Student: Here are the two sequences.

Target, a bacterial translation elongation factor-like protein: MEIKVGTISHTYEKIGVAVVELIESLRVGDLIHISGHRSDLTQRVDSMQLEHQHVQAADRGQSVGLKVSGEVREHDIVYKIIEED

Starting minibinder: MRERFEEIAGEFRRKLAEKIREGELTEEELQRILYNALVRLRREMKEEGKSVEEFKRAVLEIARSAKEKLDLSPFYDELDDYAEYLADTILRNQ

Here is the predicted structure of the unmutated complex.
């Protein structure tokens, strides 16, 4: 099951960071799917930053700097993959 | 404002140089040192009535000055993006 947790508002390609505008919580270790017209990336949340400080979690309404392992673009949608086993 | 800019840029370069000599310049230390310099830069430029665009240009000048004067090989290609990311973070929180 996938739920939308936010959208990408900015990318910084050379440092591999995407800013995500959250509408749901996100934690280090969550499995996410980033999807857009030219993007289809699945990864674990490895590193997140708020205010240039590493955090373990971020909540709705926050703009979090997310480390991404592949190409993503502005306006891509971030989904959290929830395993129901 | 030029005199204050040179002081900020010089302090930034000096702190980076210290970490380079110690062999301890990490991504985390780079971001911390850069963030502190940019916070000071924004505050002082805002007090002087400088625009957001003038601040963004000064941010890249700080990054360029460091790349010209220091061996930043591990971060040479990334420094502008770090500077822009941190500057945008500062502006977002104001």

How does the binder sit?

Tutor: All structures and outcomes here are computed, not measured. The binder's helix 4 lies across the target's strands and loops. Its E78 and Y82 touch target I15, while D81 meets Y12, K14 and I15 and hydrogen-bonds to the backbone of E13 and K14. Binder Y85 covers target Y12, I15 and V17, D88 hydrogen-bonds to Y12, R92 touches V19, and T89 and N93 meet E51. From helix 2, binder Y35 reaches target H52.

Student: What about D to R at position 81, Y to L at 85 and R to A at 92?

Tutor: Predicted affinity falls sharply, and the mutant cannot be reliably placed. Arginine probably cannot accept the backbone hydrogen bonds as D81 does, and the other mutations shrink side chains touching the target.

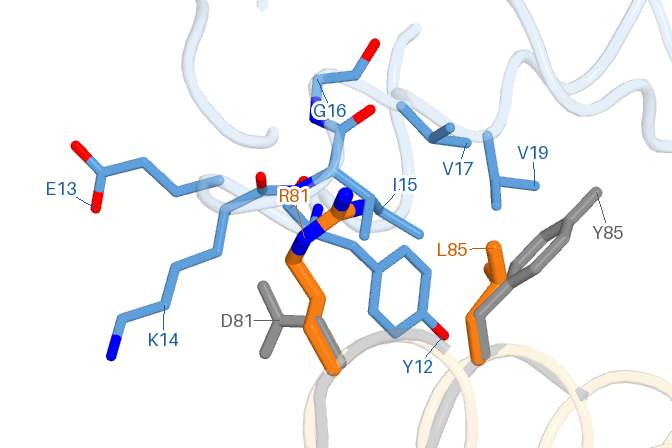
D to R at 81 and Y to L at 85 are overlaid on the starting pose near target Y12 to V19, with old side chains gray, new ones orange and the target blue. Only one of the repeated predictions is pictured each time, with dashes for its possible hydrogen bonds; the text follows the consensus of the predictions, so the two can differ.

Student: And E to W at position 78 with T to N at 89?

Tutor: The pair is predicted to be very harmful, leaving no dependable pose. Tryptophan may crowd target I15, or asparagine may fit poorly against E51.

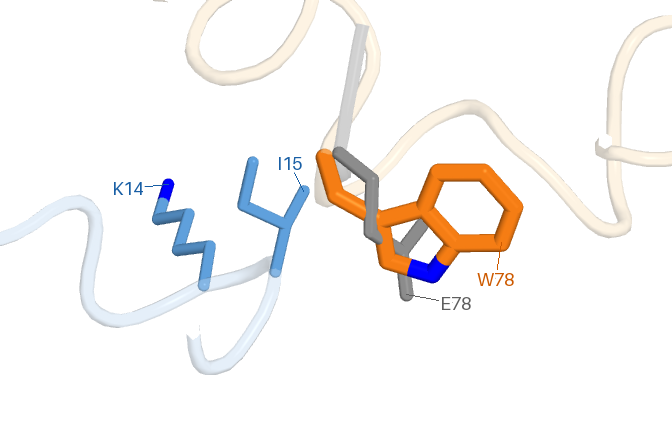
E to W at 78 is shown beside target K14 and I15.

Student: D to R at position 77 with Y to H at 85?

Tutor: Predicted affinity is far lower, and the placement is uncertain. Binder D77 only grazes target K14, though arginine there might repel it. Histidine is smaller and more polar than tyrosine, so probably covers target I15 and V17 poorly.

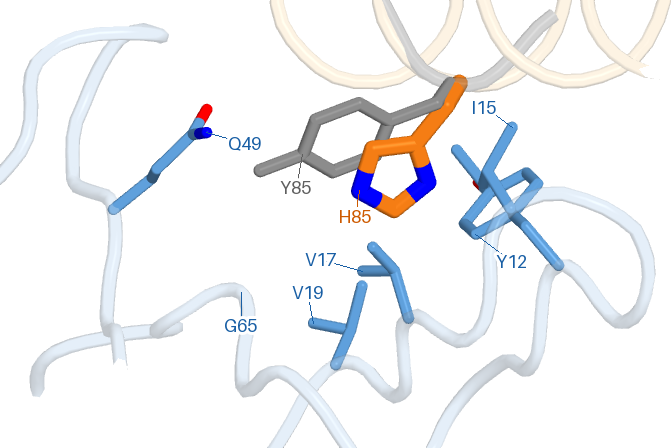
Y to H at 85 is overlaid on the starting pose near target Y12, I15 and V17.

Student: E to D at position 78, Y to P at 85 and R to A at 92?

Tutor: These are expected to hurt badly, and no clear pose emerges. Proline removes the aromatic ring and probably distorts helix 4, while the shorter residues have less reach toward target I15 and V19.

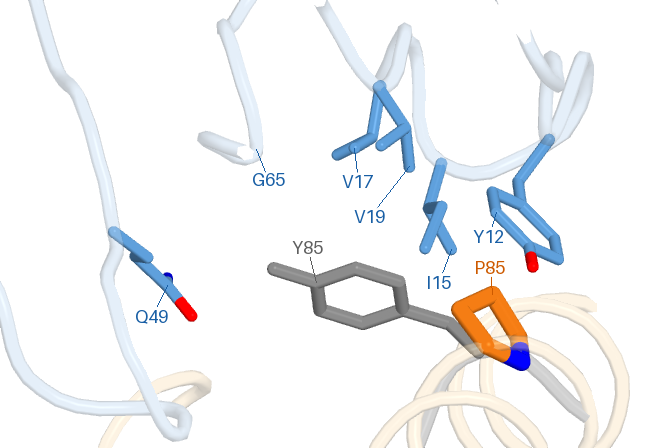
Y to P at 85 is overlaid on the starting pose near target Y12, I15 and V17.

Student: Y to S at position 35 with E to D at 78?

Tutor: This is computed to be highly unfavorable, again without a trustworthy pose. Both side chains shorten, plausibly weakening contact with target H52 and I15 at once.

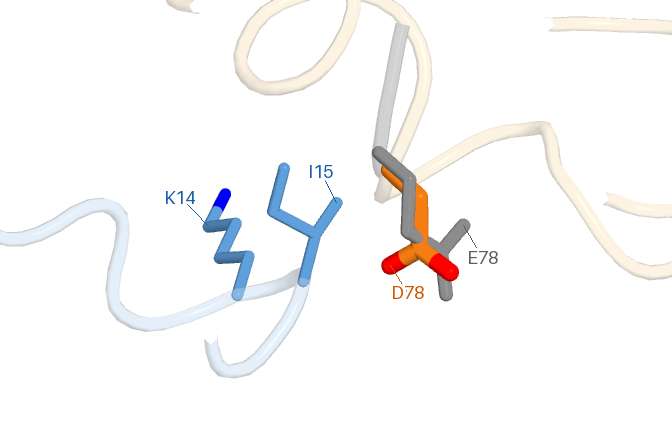
E to D at 78 appears with target K14 and I15.

Student: D to S at position 81, Y to E at 82 and N to Y at 93?

Tutor: Predicted affinity drops steeply, and the mutant finds no definite position. It loses the carboxylate that binds the target's loop backbone and swaps a ring beside I15 for a charge. The tyrosine's effect near target E51 is unknown.

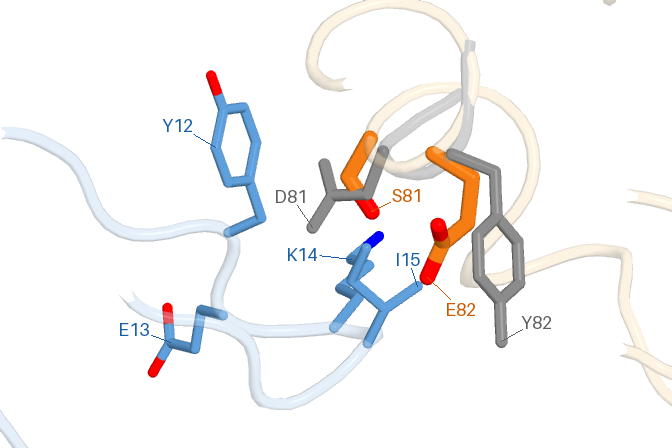
D to S at 81 and Y to E at 82 are overlaid on the starting pose beside target Y12 to I15.

Student: Y to W at position 35 with D to E at 81?

Tutor: Predicted affinity rises, making this the running best. Binder W35 touches target E51 as well as H52. E81 keeps the old backbone hydrogen bonds and adds one to I15, presumably through its longer reach. Binder E27 and E28 also engage target H54, and Q31 hydrogen-bonds to Q49. Neither mutation can take sole credit.

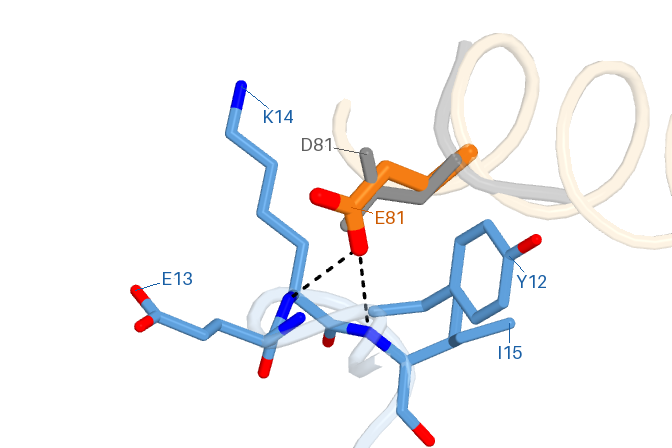
D to E at 81 is shown against target Y12, E13, K14 and I15.

Student: From there, E to A at position 29, Q to M at 31 and E to R at 78?

Tutor: The combination is predicted to be very harmful. Position 29 stays off the interface, but M31 loses the hydrogen bond to target Q49, and R78 brings positive charge against target K14. The binder's E27, R32 and Y85 lose contacts with H54, H52 and V19 respectively.

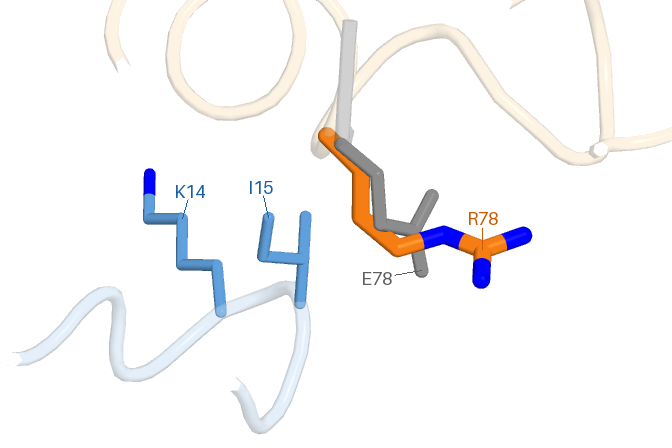
E to R at 78 is drawn with target K14 and I15.

Student: E to I at position 28, D to G at 77 and E to D at 81?

Tutor: Predicted affinity is lower. Binder I28 only brushes target H54, D81 gives up the backbone hydrogen bond to I15, and Y85 slips off I15 too. That fits longer reach mattering at 81, although glycine may also loosen the helix.

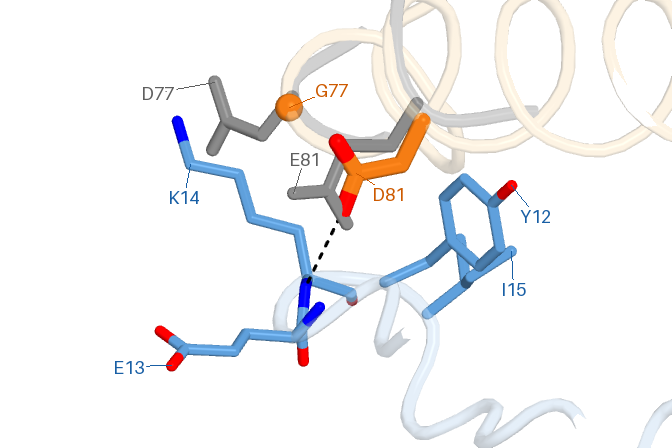
E to D at 81 and D to G at 77 are shown near target Y12 to I15.

Student: Q to M at position 31 with P to E at 74?

Tutor: This is expected to hurt. Loop position 74 makes no lasting target contact, while M31 again loses the bond to target Q49. The same binder E27, R32 and Y85 contacts vanish as in the earlier M31 mutant, suggesting that glutamine helps seat the binder. E27 now forms a salt bridge with target K67, and Y85 hydrogen-bonds to Q49, apparently without compensating.

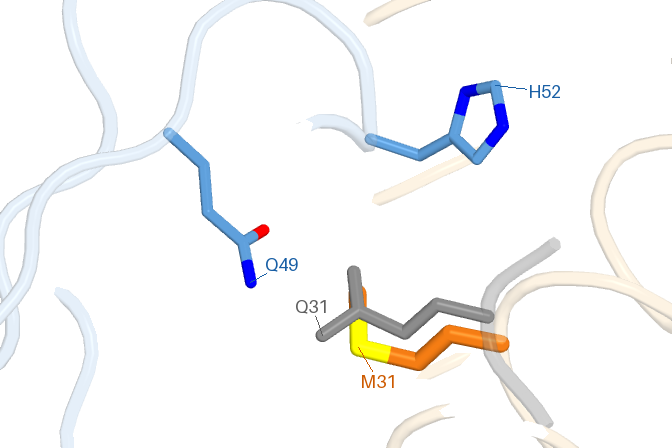
Q to M at 31 appears beside target Q49 and H52.

Student: Y to N at position 82, D to E at 88 and T to S at 89?

Tutor: Predicted affinity falls a long way. Binder N82 still touches target I15, but E88 loses the hydrogen bond to Y12 and S89 scarcely meets E51. Helix 2 loses contacts with H52 and H54, though binder R92 gains one with S63. Even conservative swaps seem able to upset this fit.

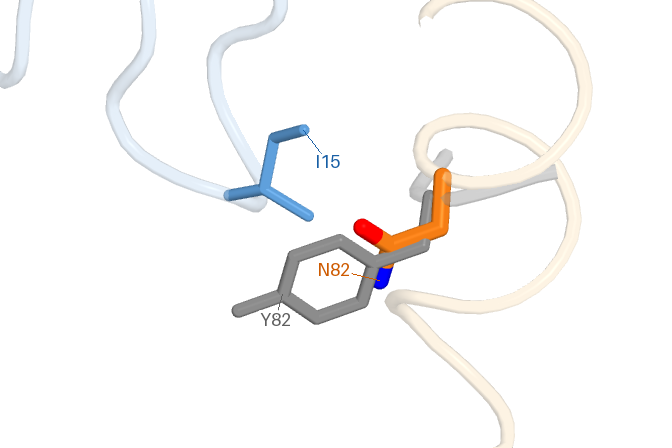
Y to N at 82 is shown next to target I15.

Student: R to L at position 32, E to R at 78 and E to I at 81?

Tutor: These are computed to be strongly unfavorable, with no reliable pose. Isoleucine's side chain cannot hydrogen-bond to the target's loop, acids near target K14 disappear, and the arginine touching H52 is gone.

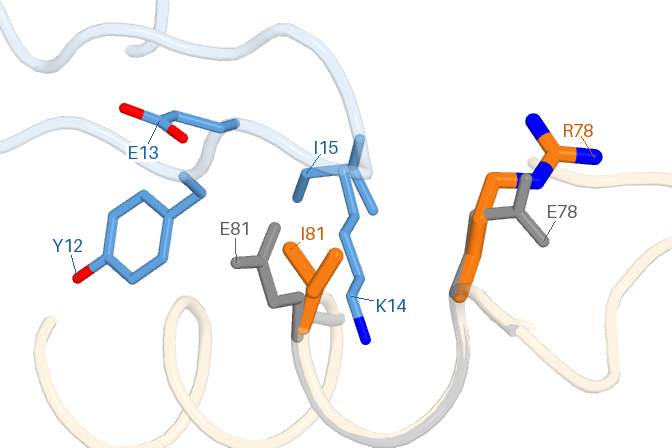
E to I at 81 and E to R at 78 are overlaid on the running best's pose near target Y12 to I15.

Student: V to E at position 52 of the binder, with E to R at 78?

Tutor: Predicted affinity is much lower. Binder R78 keeps the contact with target I15 but also meets K14, where repulsion is plausible, and E27 loses its bond to H54. Binder position 52, in helix 3, is off the interface, though a charge there could disturb the fold.

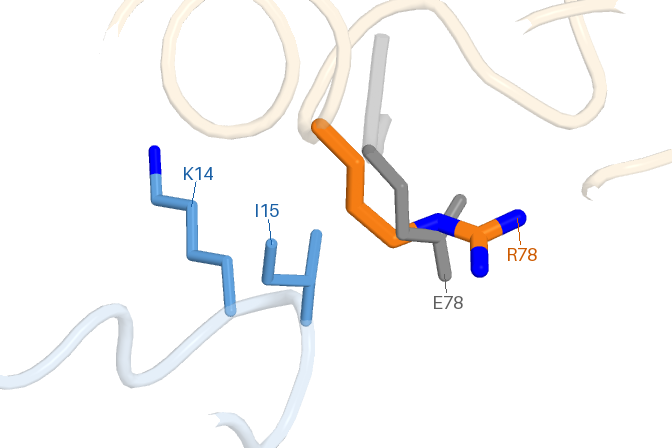
E to R at 78 is shown alongside target K14 and I15.

Student: R to P at position 2, R to E at 40 and Y to F at 85?

Tutor: The set is predicted to be helpful and becomes the running best. Binder F85 keeps tyrosine's contacts, by now target Y12, I15, V17, V19 and G65, and adds Q49. Dropping the hydroxyl may suit this largely nonpolar patch. Positions 2 and 40 lack steady target contacts, but could contribute indirectly.

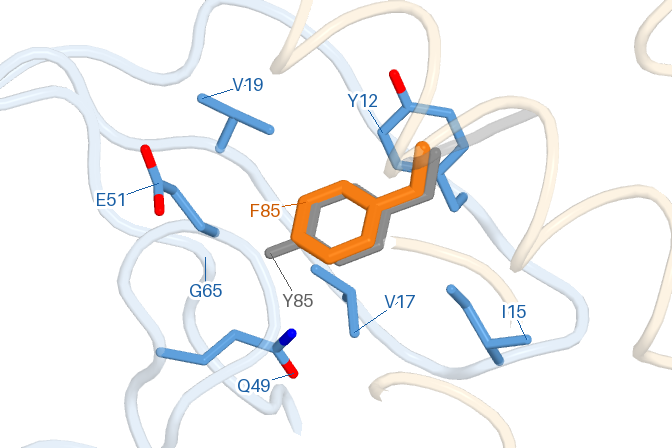
Y to F at 85 is shown among target Y12, I15, V17, V19, Q49 and G65.

Student: Next, E to R at position 81 with N to K at 93?

Tutor: Predicted affinity plunges, and the pose becomes uncertain. Lysine replaces the asparagine bonded to target E51. Arginine replaces the carboxylate at the target's loop, probably losing its backbone bonds and repelling K14.

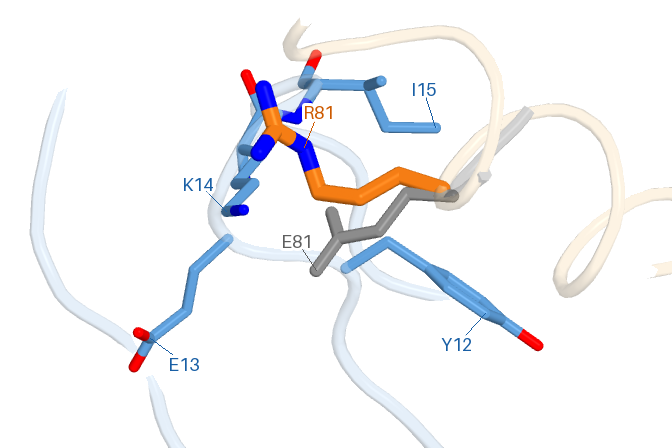
E to R at 81 is overlaid on the running best's pose beside target Y12 to I15.

Student: E to D at position 78 with F to G at 85?

Tutor: This is expected to hurt severely, and no convincing placement remains. Glycine likely leaves the target's nonpolar patch uncovered and weakens helix 4, while aspartate has less reach toward I15.

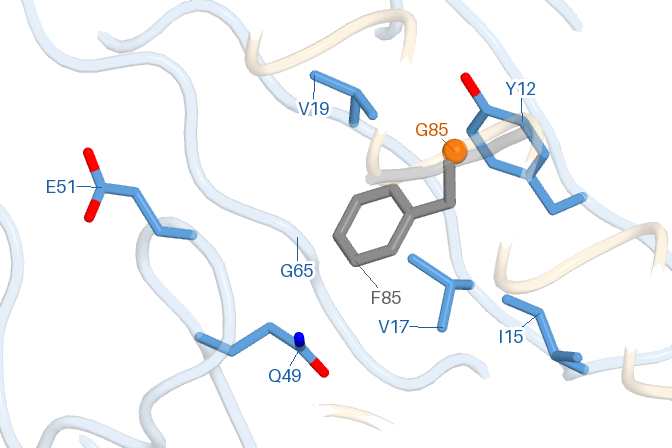
F to G at 85 is overlaid on the running best's pose near target Y12, I15, V17 and V19.

Student: E to Y at position 84, F to W at 85 and R to K at 92?

Tutor: Predicted affinity is far lower. Binder position 84 still only skims target Y12, and W85 loses V19 and G65, perhaps being too bulky to settle. K92 gains a salt bridge with target E21, but binder R32 leaves H52, W35 leaves E51, and N93 touches E51 without its hydrogen bond.

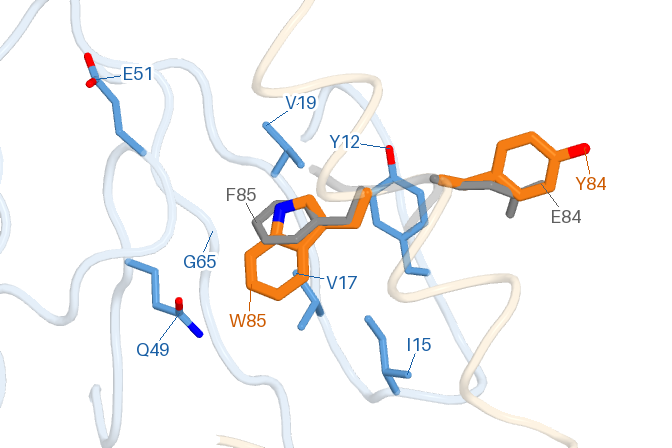
F to W at 85 and E to Y at 84 appear with target Y12, V17, V19 and G65.

Student: P to R at position 2, Q to E at 31 and W to Q at 35?

Tutor: The mutant is computed to be very unfavorable. Position 2 remains off the interface, and E31 still hydrogen-bonds to target Q49. Q35 bonds to the backbone of H52 but loses E51. Binder T89, I90 and N93 gain contacts, while E28, R32 and F85 lose H54, H52 and V19 respectively. Removing the broad ring may shift the seating.

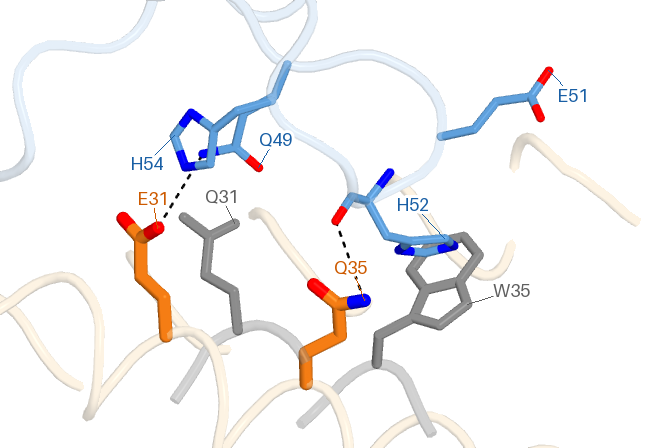
W to Q at 35 and Q to E at 31 are shown with target Q49, E51, H52 and H54.

Student: Which design comes out best overall?

Tutor: The one carrying R to P at position 2, Y to W at 35, R to E at 40, D to E at 81 and Y to F at 85. Its predicted affinity is far higher than the start's, and its interface is modelled confidently.

Final sequence: MPERFEEIAGEFRRKLAEKIREGELTEEELQRILWNALVELRREMKEEGKSVEEFKRAVLEIARSAKEKLDLSPFYDELDEYAEFLADTILRNQ

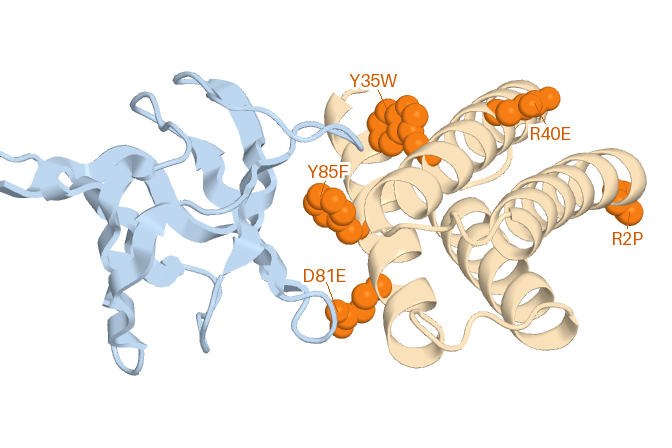
The final complex has the target in pale blue, the binder in pale orange and side chains differing from the start as orange spheres.

Student: So what does this target want?

Tutor: Every mutant combines mutations, so individual preferences are inferences. On helix 4, the predictions favor glutamate at 81 for the backbone of target E13 to I15, and phenylalanine at 85 for the patch around Y12, I15, V17 and V19. They favor keeping binder E78 and Y82 against I15, D88 bonded to Y12, and T89 and N93 at E51. On helix 2, they favor tryptophan at 35 over target E51 and H52, glutamine at 31 for Q49, and R32 and E28 against H52 and H54. They disfavor positive charge near target K14, shortening the side chain at 78, losing the acid at 81 or the aromatic ring at 35, and anything much smaller, bulkier or more polar at 85.